Engineer: The target is ribonuclease P protein component 2 from Candidatus Lokiarchaeota.

Target sequence: MVVKKERNRYILFKVIAKGNSDLDQREVLNAIWQSIWKYFGLREASKIGLWLLDIDFKEGFGVIRCSHNTKEIVISAITLITEISSKKVILSPIKTSGTIRSIKTLKKLITNKG

Starting binder sequence: SEEERKRLLEIFAKIFIALMVALQDLMQKVEEGIEDDELREKVLEMIEEINKGISRIFSEILEALQ

Co-folded model of the target and the binder:
């Protein structure tokens, strides 16, 4: 029996930060990993295959890639974040997809429209 | 002891997270810094394989400590 491996999920999320935030991608990624560790433990964290593919603080969006079967853990972890580096933020999931193309299309639509 | 085991697990967690963050930073620098498309994609693939290997090793360490 041949079982396909390494199916990915892509998560588009909104970044809502108060004021003139001085956050960068490294700080956001660290906060996401810390949230996963805090709420789900290191065993679950080691299985996720988390990549922060894009973060745009001006447009207020980010894209995460993770293993297909860990999507719910990642969504939960980012929604539980209330601050990053002592700055108040909200990371709000918008859409998940098995393809990056669907995510890029939606991101382009919502940023061009606005 | 159980307390020492928990402390070791916290140290491993901090190291694991630091490595994942560093690999992401390296990936970004490679993406921005290598102009040759073929070389850039090869290096990015290598970084992803390193990430997978580290994650696999840490999972094995965690199972051994449980």

All structures and binding effects discussed here are predicted, not measured.

What happens to the binder with p.Val21Tyr and p.Gln24Tyr together?

Analyst: This candidate underperforms the starting design in silico. On binder helix 1, Val21 rests against target Arg26, Leu29 and Asn30, while Gln24 meets target Leu29, Trp51 and Leu52 and hydrogen-bonds to the Leu52 backbone. With the tyrosines, the binder cannot be placed reliably. Their rings may be too bulky here, but neither can be blamed alone. The start remains the running best.

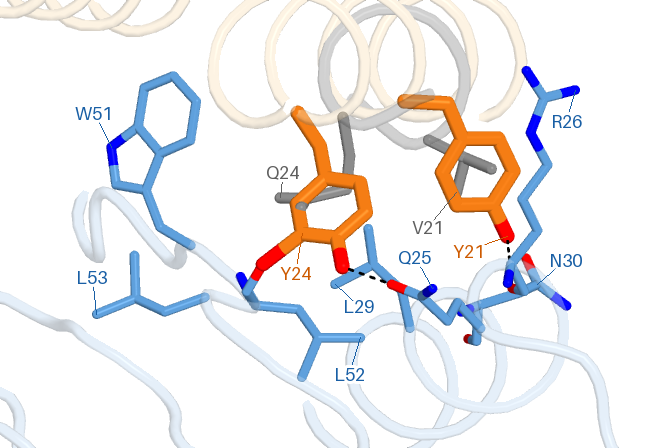
Substitutions p.Val21Tyr and p.Gln24Tyr, with old side chains in gray, new ones in orange, and target residues including Arg26, Leu29, Trp51 and Leu52 in blue. Only one of the repeated predictions is pictured each time, with dashes for its possible hydrogen bonds; a bond that most other predictions lack is treated as absent in the text.

Engineer: What about p.Glu10Asp with p.Asn51Leu?

Analyst: Computed binding goes down, so both are dropped. Binder Glu10 lies against target Trp37, and binder Asn51, on helix 2, against target Trp51. Aspartate shortens the first side chain and leucine removes the polar amide from the second. The modelled complex is too uncertain to show which matters.

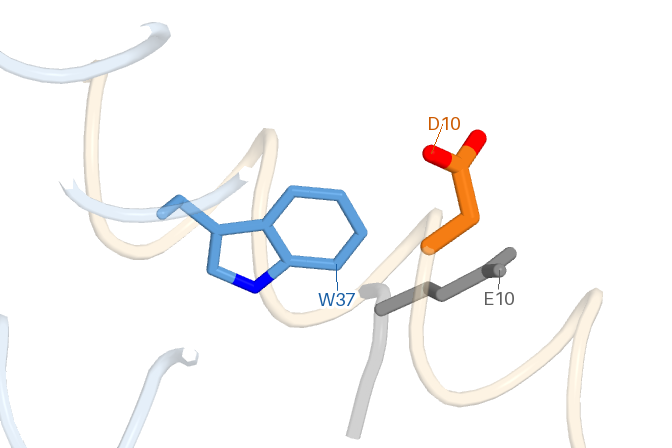
Substitution p.Glu10Asp beside target Trp37.

Engineer: How does p.Met27Val fare?

Analyst: It ties with the running best by the score and is not kept. Both the long, flexible methionine and the short, branched valine reach target Trp51 from helix 1, which suggests that either supplies enough nonpolar surface for this contact.

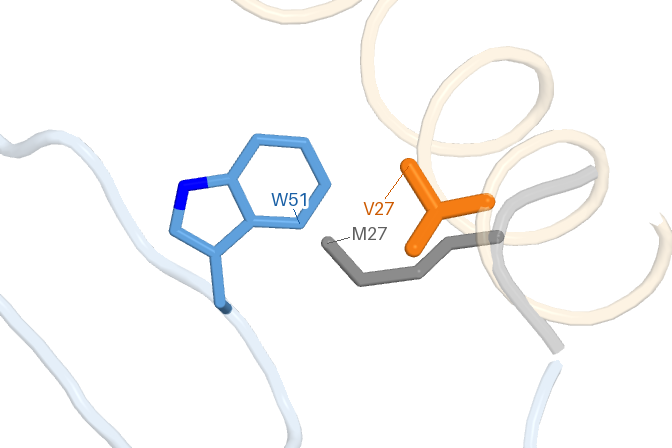
Substitution p.Met27Val beside target Trp51.

Engineer: And p.Ser59Gly, on helix 2?

Analyst: Computed binding is essentially unchanged. Binder Ser59 only grazes target Ser46, and glycine does the same. The hydroxyl appears to contribute little in this design, and serine stays.

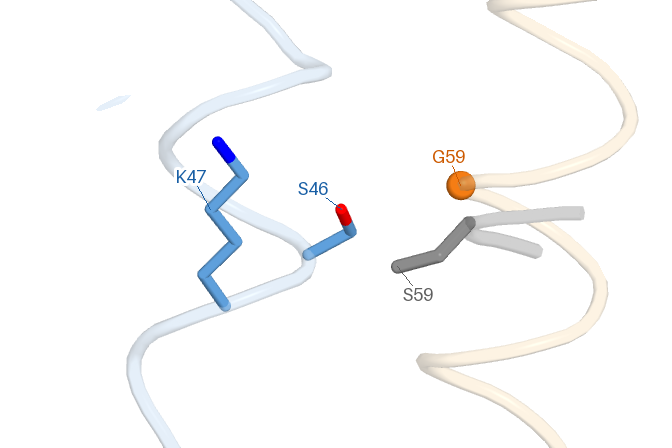
Substitution p.Ser59Gly with target Ser46 and Lys47.

Engineer: What comes of pairing p.Phe16Leu with p.Gln24Val?

Analyst: The pair is inferior by the score and is set aside. Binder Phe16 sits against target Trp33, Leu42 and Ser46, and leucine would offer them a smaller, nonaromatic surface. Valine's side chain cannot reproduce the hydrogen bond from binder Gln24 to the target Leu52 backbone. Either loss could matter, but there is no dependable bound structure to check.

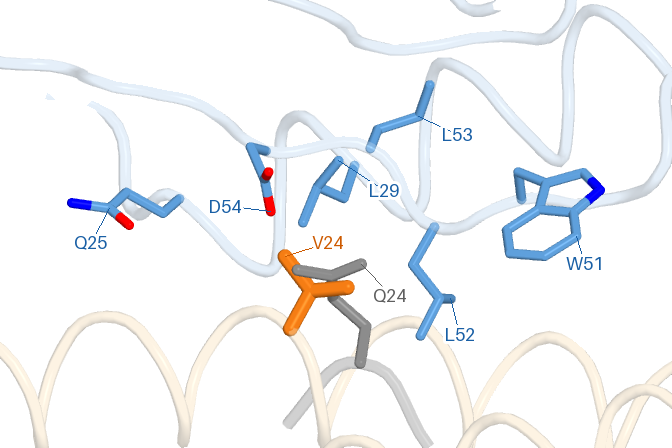
Substitution p.Gln24Val among target residues including Leu29, Trp51 and Leu52.

Engineer: What does reversing a charge with p.Glu10Lys do?

Analyst: It performs on a par with the running best in silico, so glutamate remains. Lysine leans on target Trp37 just as glutamate does. Both have methylene groups leading to a charged tip, and the ring probably responds more to that stem than to the charge.

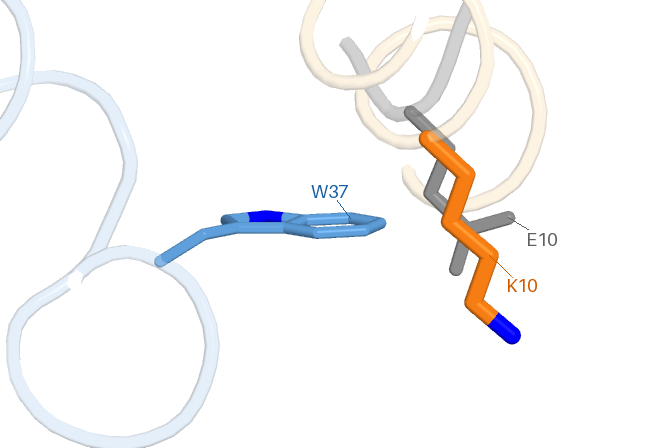
Substitution p.Glu10Lys next to target Trp37.

Engineer: How about p.Gln28Asn?

Analyst: This candidate outperforms the start in silico and becomes the running best. Binder Gln28, late in helix 1, hardly engages target Gln25, whereas asparagine hydrogen-bonds to it. Being one methylene shorter seems to put the amide in a more suitable position. Binder Leu23 also comes into contact with target Trp51, which may contribute.

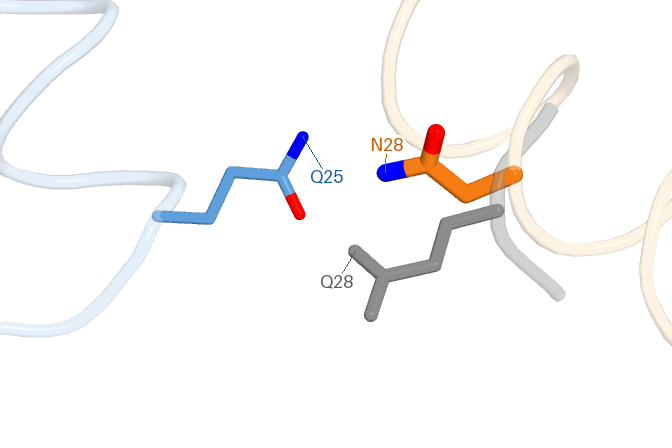
Substitution p.Gln28Asn with target Gln25.

Engineer: With Asn28 in the binder, what does p.Met27Arg do?

Analyst: Computed binding goes up, and Arg27 is carried forward too. Like methionine, arginine lies against target Trp51, though it brings a positive charge close to target Arg65. Meanwhile binder Ile47 gains contact with Trp51, and binder Glu48 forms a hydrogen bond to it. Arginine's flat, charged end generally suits aromatic rings, and the fuller enclosure of this tryptophan plausibly outweighs the repulsion.

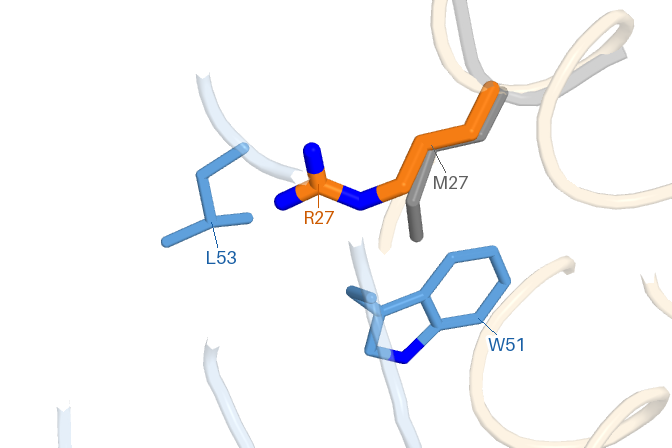
Substitution p.Met27Arg with target Trp51 and Leu53.

Engineer: What is the result of p.Ile17Leu plus p.Glu48Val?

Analyst: It is far inferior to the running best by the score, and neither is kept. Binder Ile17 contacts target Trp33, Gln34 and Trp37, while leucine retains only the tryptophans. On helix 2, valine gives up Glu48's hydrogen bond to target Trp51 and its salt bridge to target Arg65, and scarcely reaches either residue. Binder Glu10 also parts from target Trp37, and binder Phe16 from target Leu42 and Ala45. The polar losses are a likely cause, but this candidate cannot separate the substitutions.

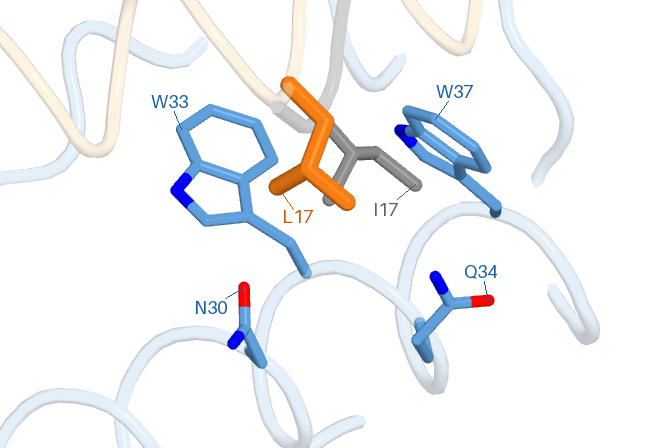
Substitution p.Ile17Leu with target Asn30, Trp33, Gln34 and Trp37.

Engineer: And p.Arg27Ile?

Analyst: Computed binding goes down sharply, so arginine stays. Isoleucine still touches target Trp51 and removes the like-charge pairing with target Arg65. However, binder Leu23 and Ile47 lose their hold on Trp51, and the hydrogen bond from binder Glu48 disappears. Methionine, valine and isoleucine all reach this ring, so arginine's advantage seems to lie in how the neighboring side chains gather around it.

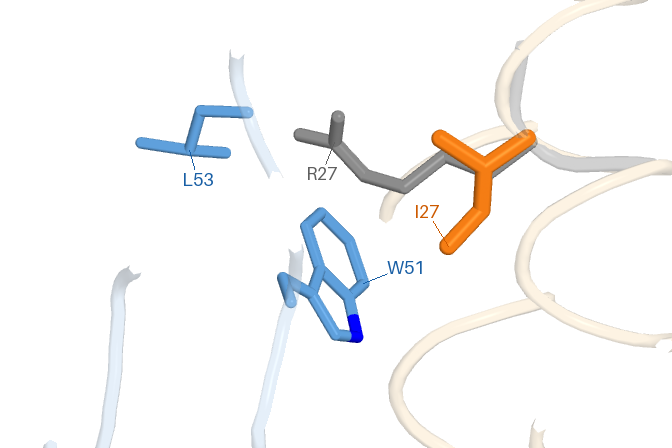
Substitution p.Arg27Ile with target Trp51 and Leu53.

Engineer: What does p.Glu48Leu do by itself?

Analyst: It underperforms by a wide margin in silico and is discarded. Leucine only brushes target Trp51 and Arg65, with no way to form glutamate's hydrogen bond or salt bridge. The bond from binder Asn28 to target Gln25 is lost as well. Glu48 does sit near another negative charge, target Glu6, but its polar partners appear to be worth much more than that cost, consistent with the valine candidate.

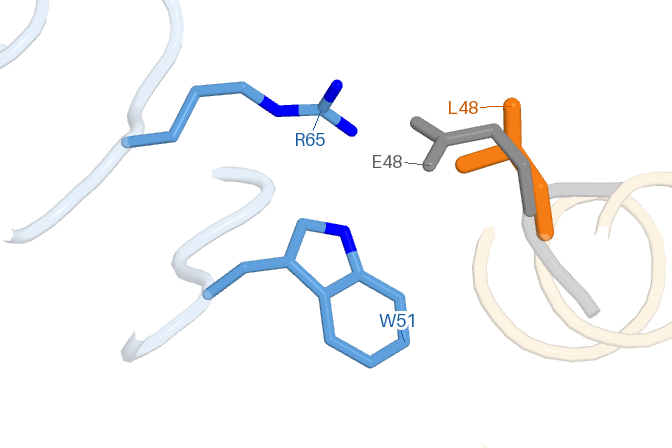
Substitution p.Glu48Leu with target Trp51 and Arg65.

Engineer: How does p.Glu63Trp compare?

Analyst: By the score it is inferior, and glutamate is retained. Near the end of helix 2, either residue makes only glancing contact with target Arg43, so the contacts do not explain the result. Removing a negative charge near that arginine is one possible reason.

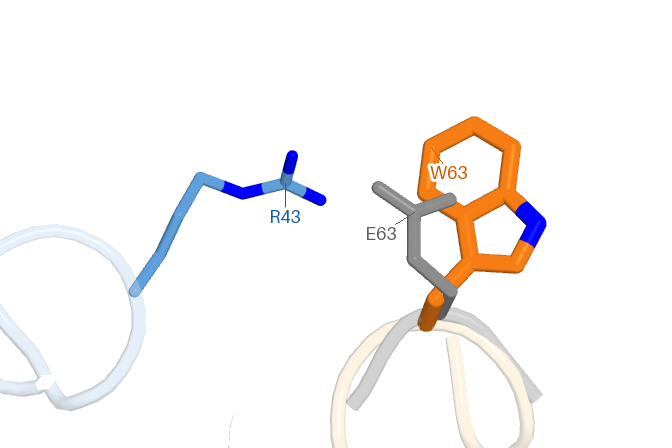
Substitution p.Glu63Trp near target Arg43.

Engineer: What about p.Asn51Ser?

Analyst: Computed binding holds steady, and the running best keeps asparagine. Serine maintains the contact with target Trp51, so a smaller polar side chain seems adequate. That does not settle whether leucine, seen here only in a pair, would be tolerated.

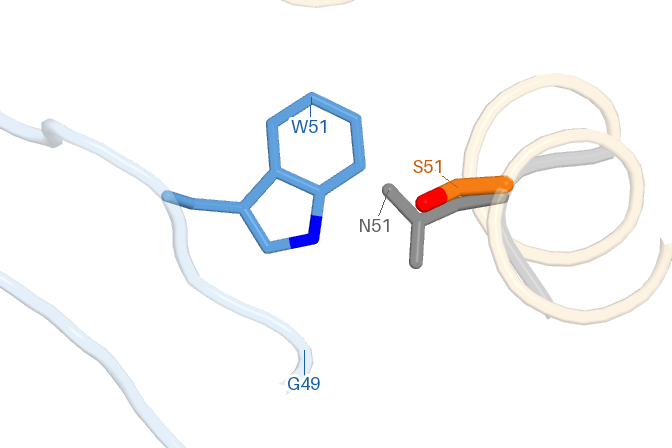
Substitution p.Asn51Ser with target Gly49 and Trp51.

Engineer: What happens with p.Ala13Gly and p.Leu62Ala together?

Analyst: This candidate is far superior by the score and becomes the running best. Binder Ala13 rests on target Trp37 and Leu42, which glycine only skims. On helix 2, Ala62 preserves leucine's contacts with target Leu42 and Arg43. Binder Phe58 now settles against Leu42, and binder Gln66 hydrogen-bonds to the Arg43 backbone, although a hydrogen bond that binder Ser59 has by now made to target Ser46 is lost. Less bulk may let the helices seat more snugly around target Leu42. The gain belongs to the pair, since neither is tested alone.

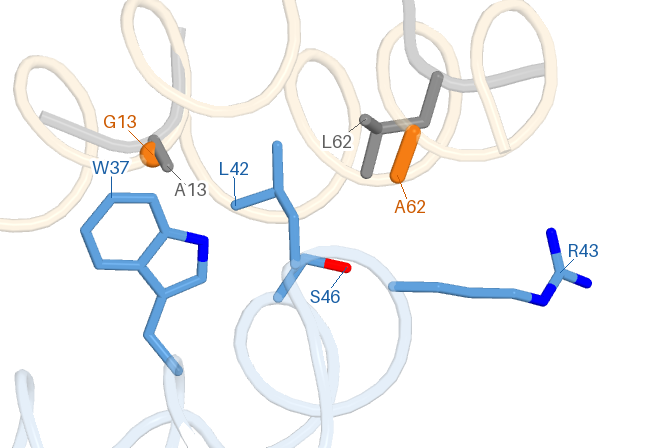
Substitutions p.Ala13Gly and p.Leu62Ala with target Trp37, Leu42, Arg43 and Ser46.

Engineer: On that background, how does p.Glu10Val do?

Analyst: It is level with the running best in silico and is not adopted. Valine largely withdraws from target Trp37, where glutamate makes contact. Together with the lysine result, this suggests that neither the charge nor the packing at binder position 10 counts for much.

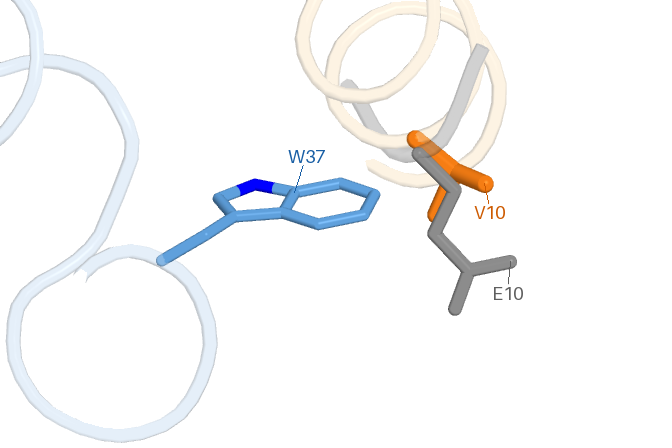
Substitution p.Glu10Val near target Trp37.

Engineer: And p.Phe58Val?

Analyst: There is no real shift in computed binding, so phenylalanine stays. Valine keeps the contact with target Leu42 and also meets target Ser46, to which binder Ser59 regains its hydrogen bond. An aromatic ring seems dispensable here, perhaps because those additions offset the smaller surface.

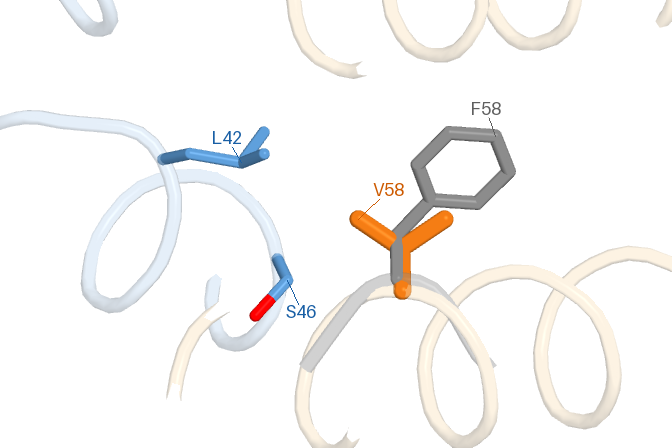
Substitution p.Phe58Val with target Leu42 and Ser46.

Engineer: What follows from p.Gly13Leu with p.Lys14Val?

Analyst: The candidate underperforms heavily in silico and is not carried forward. Leucine presses against target Trp37 and Leu42, which glycine hardly reaches. Valine has no consistent target partner, whereas binder Lys14 lies along Trp37. Binder Gln66 also loses its hydrogen bond to the target Arg43 backbone. Leucine may wedge the surfaces apart, fitting the idea that position 13 needs to be small, but the loss of lysine could also be responsible.

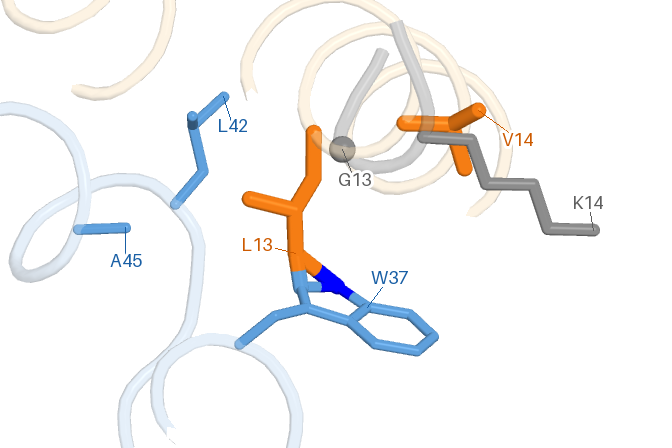
Substitutions p.Gly13Leu and p.Lys14Val with target Trp37, Leu42 and Ala45.

Engineer: How does p.Phe12Arg fare?

Analyst: Computed binding goes down steeply, and phenylalanine is kept. Both residues are only marginally in touch with target Leu42, so the direct contacts explain little. Elsewhere, binder Gln66 loses its bond to the target Arg43 backbone, and binder Arg27 is again close to the like charge of target Arg65. Phe12 may help to position the helices, an indirect role that a charged residue would fill poorly.

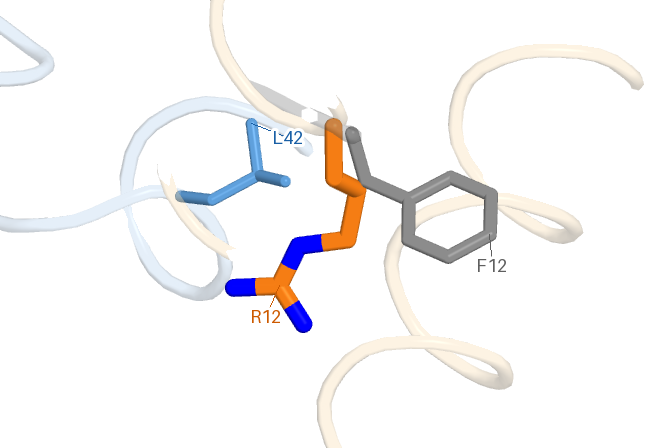
Substitution p.Phe12Arg near target Leu42.

Engineer: What about p.Lys14Met?

Analyst: It matches the running best by the score, so lysine remains. Methionine lies against target Trp37 as lysine does, suggesting that a long, flexible chain serves here with or without a positive charge.

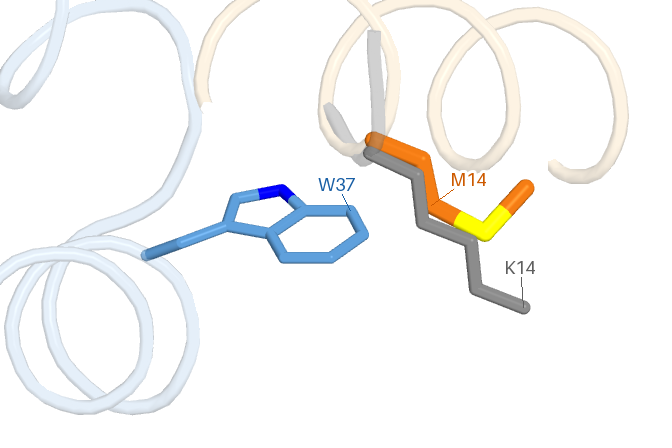
Substitution p.Lys14Met beside target Trp37.

Engineer: Which design is best overall?

Analyst: The one carrying p.Ala13Gly, p.Met27Arg, p.Gln28Asn and p.Leu62Ala. It far outperforms the start in silico, and its interface is predicted with confidence.

Final binder sequence: SEEERKRLLEIFGKIFIALMVALQDLRNKVEEGIEDDELREKVLEMIEEINKGISRIFSEIAEALQ

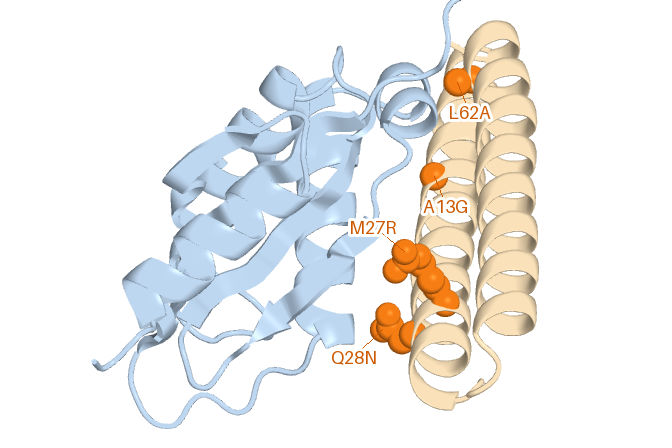
The whole final complex, with the target in pale blue, the binder in pale orange, and side chains that differ from the start as orange spheres.

Engineer: What does this target want from a binder?

Analyst: The predictions favor a largely nonpolar helix face over target Trp33, Trp37 and Leu29. Binder Phe16, Ile17, Met20 and Val21 supply it, although no candidate tests any of them alone. Around target Trp51, they favor arginine at binder position 27, packing from Leu23 and Ile47, and a glutamate at 48 that bonds to the tryptophan and pairs with target Arg65. Amides anchor this end, with binder Gln24 bonding to the target Leu52 backbone and binder Asn28 to target Gln25.

Near target Leu42 and Arg43, they favor small residues at binder positions 13 and 62 in combination. In the final model, binder Gln66 bonds to the backbone of both target residues, and binder Glu63 forms a salt bridge with Arg43. Binder positions 10, 14, 51, 58 and 59 each tolerate the single substitutions tried.

The predictions argue against swapping binder Glu48 or Arg27 for branched nonpolar residues, and against arginine at 12 or tryptophan at 63. On the weaker evidence of paired substitutions, they also discourage replacing Gln24 or adding bulk at 13.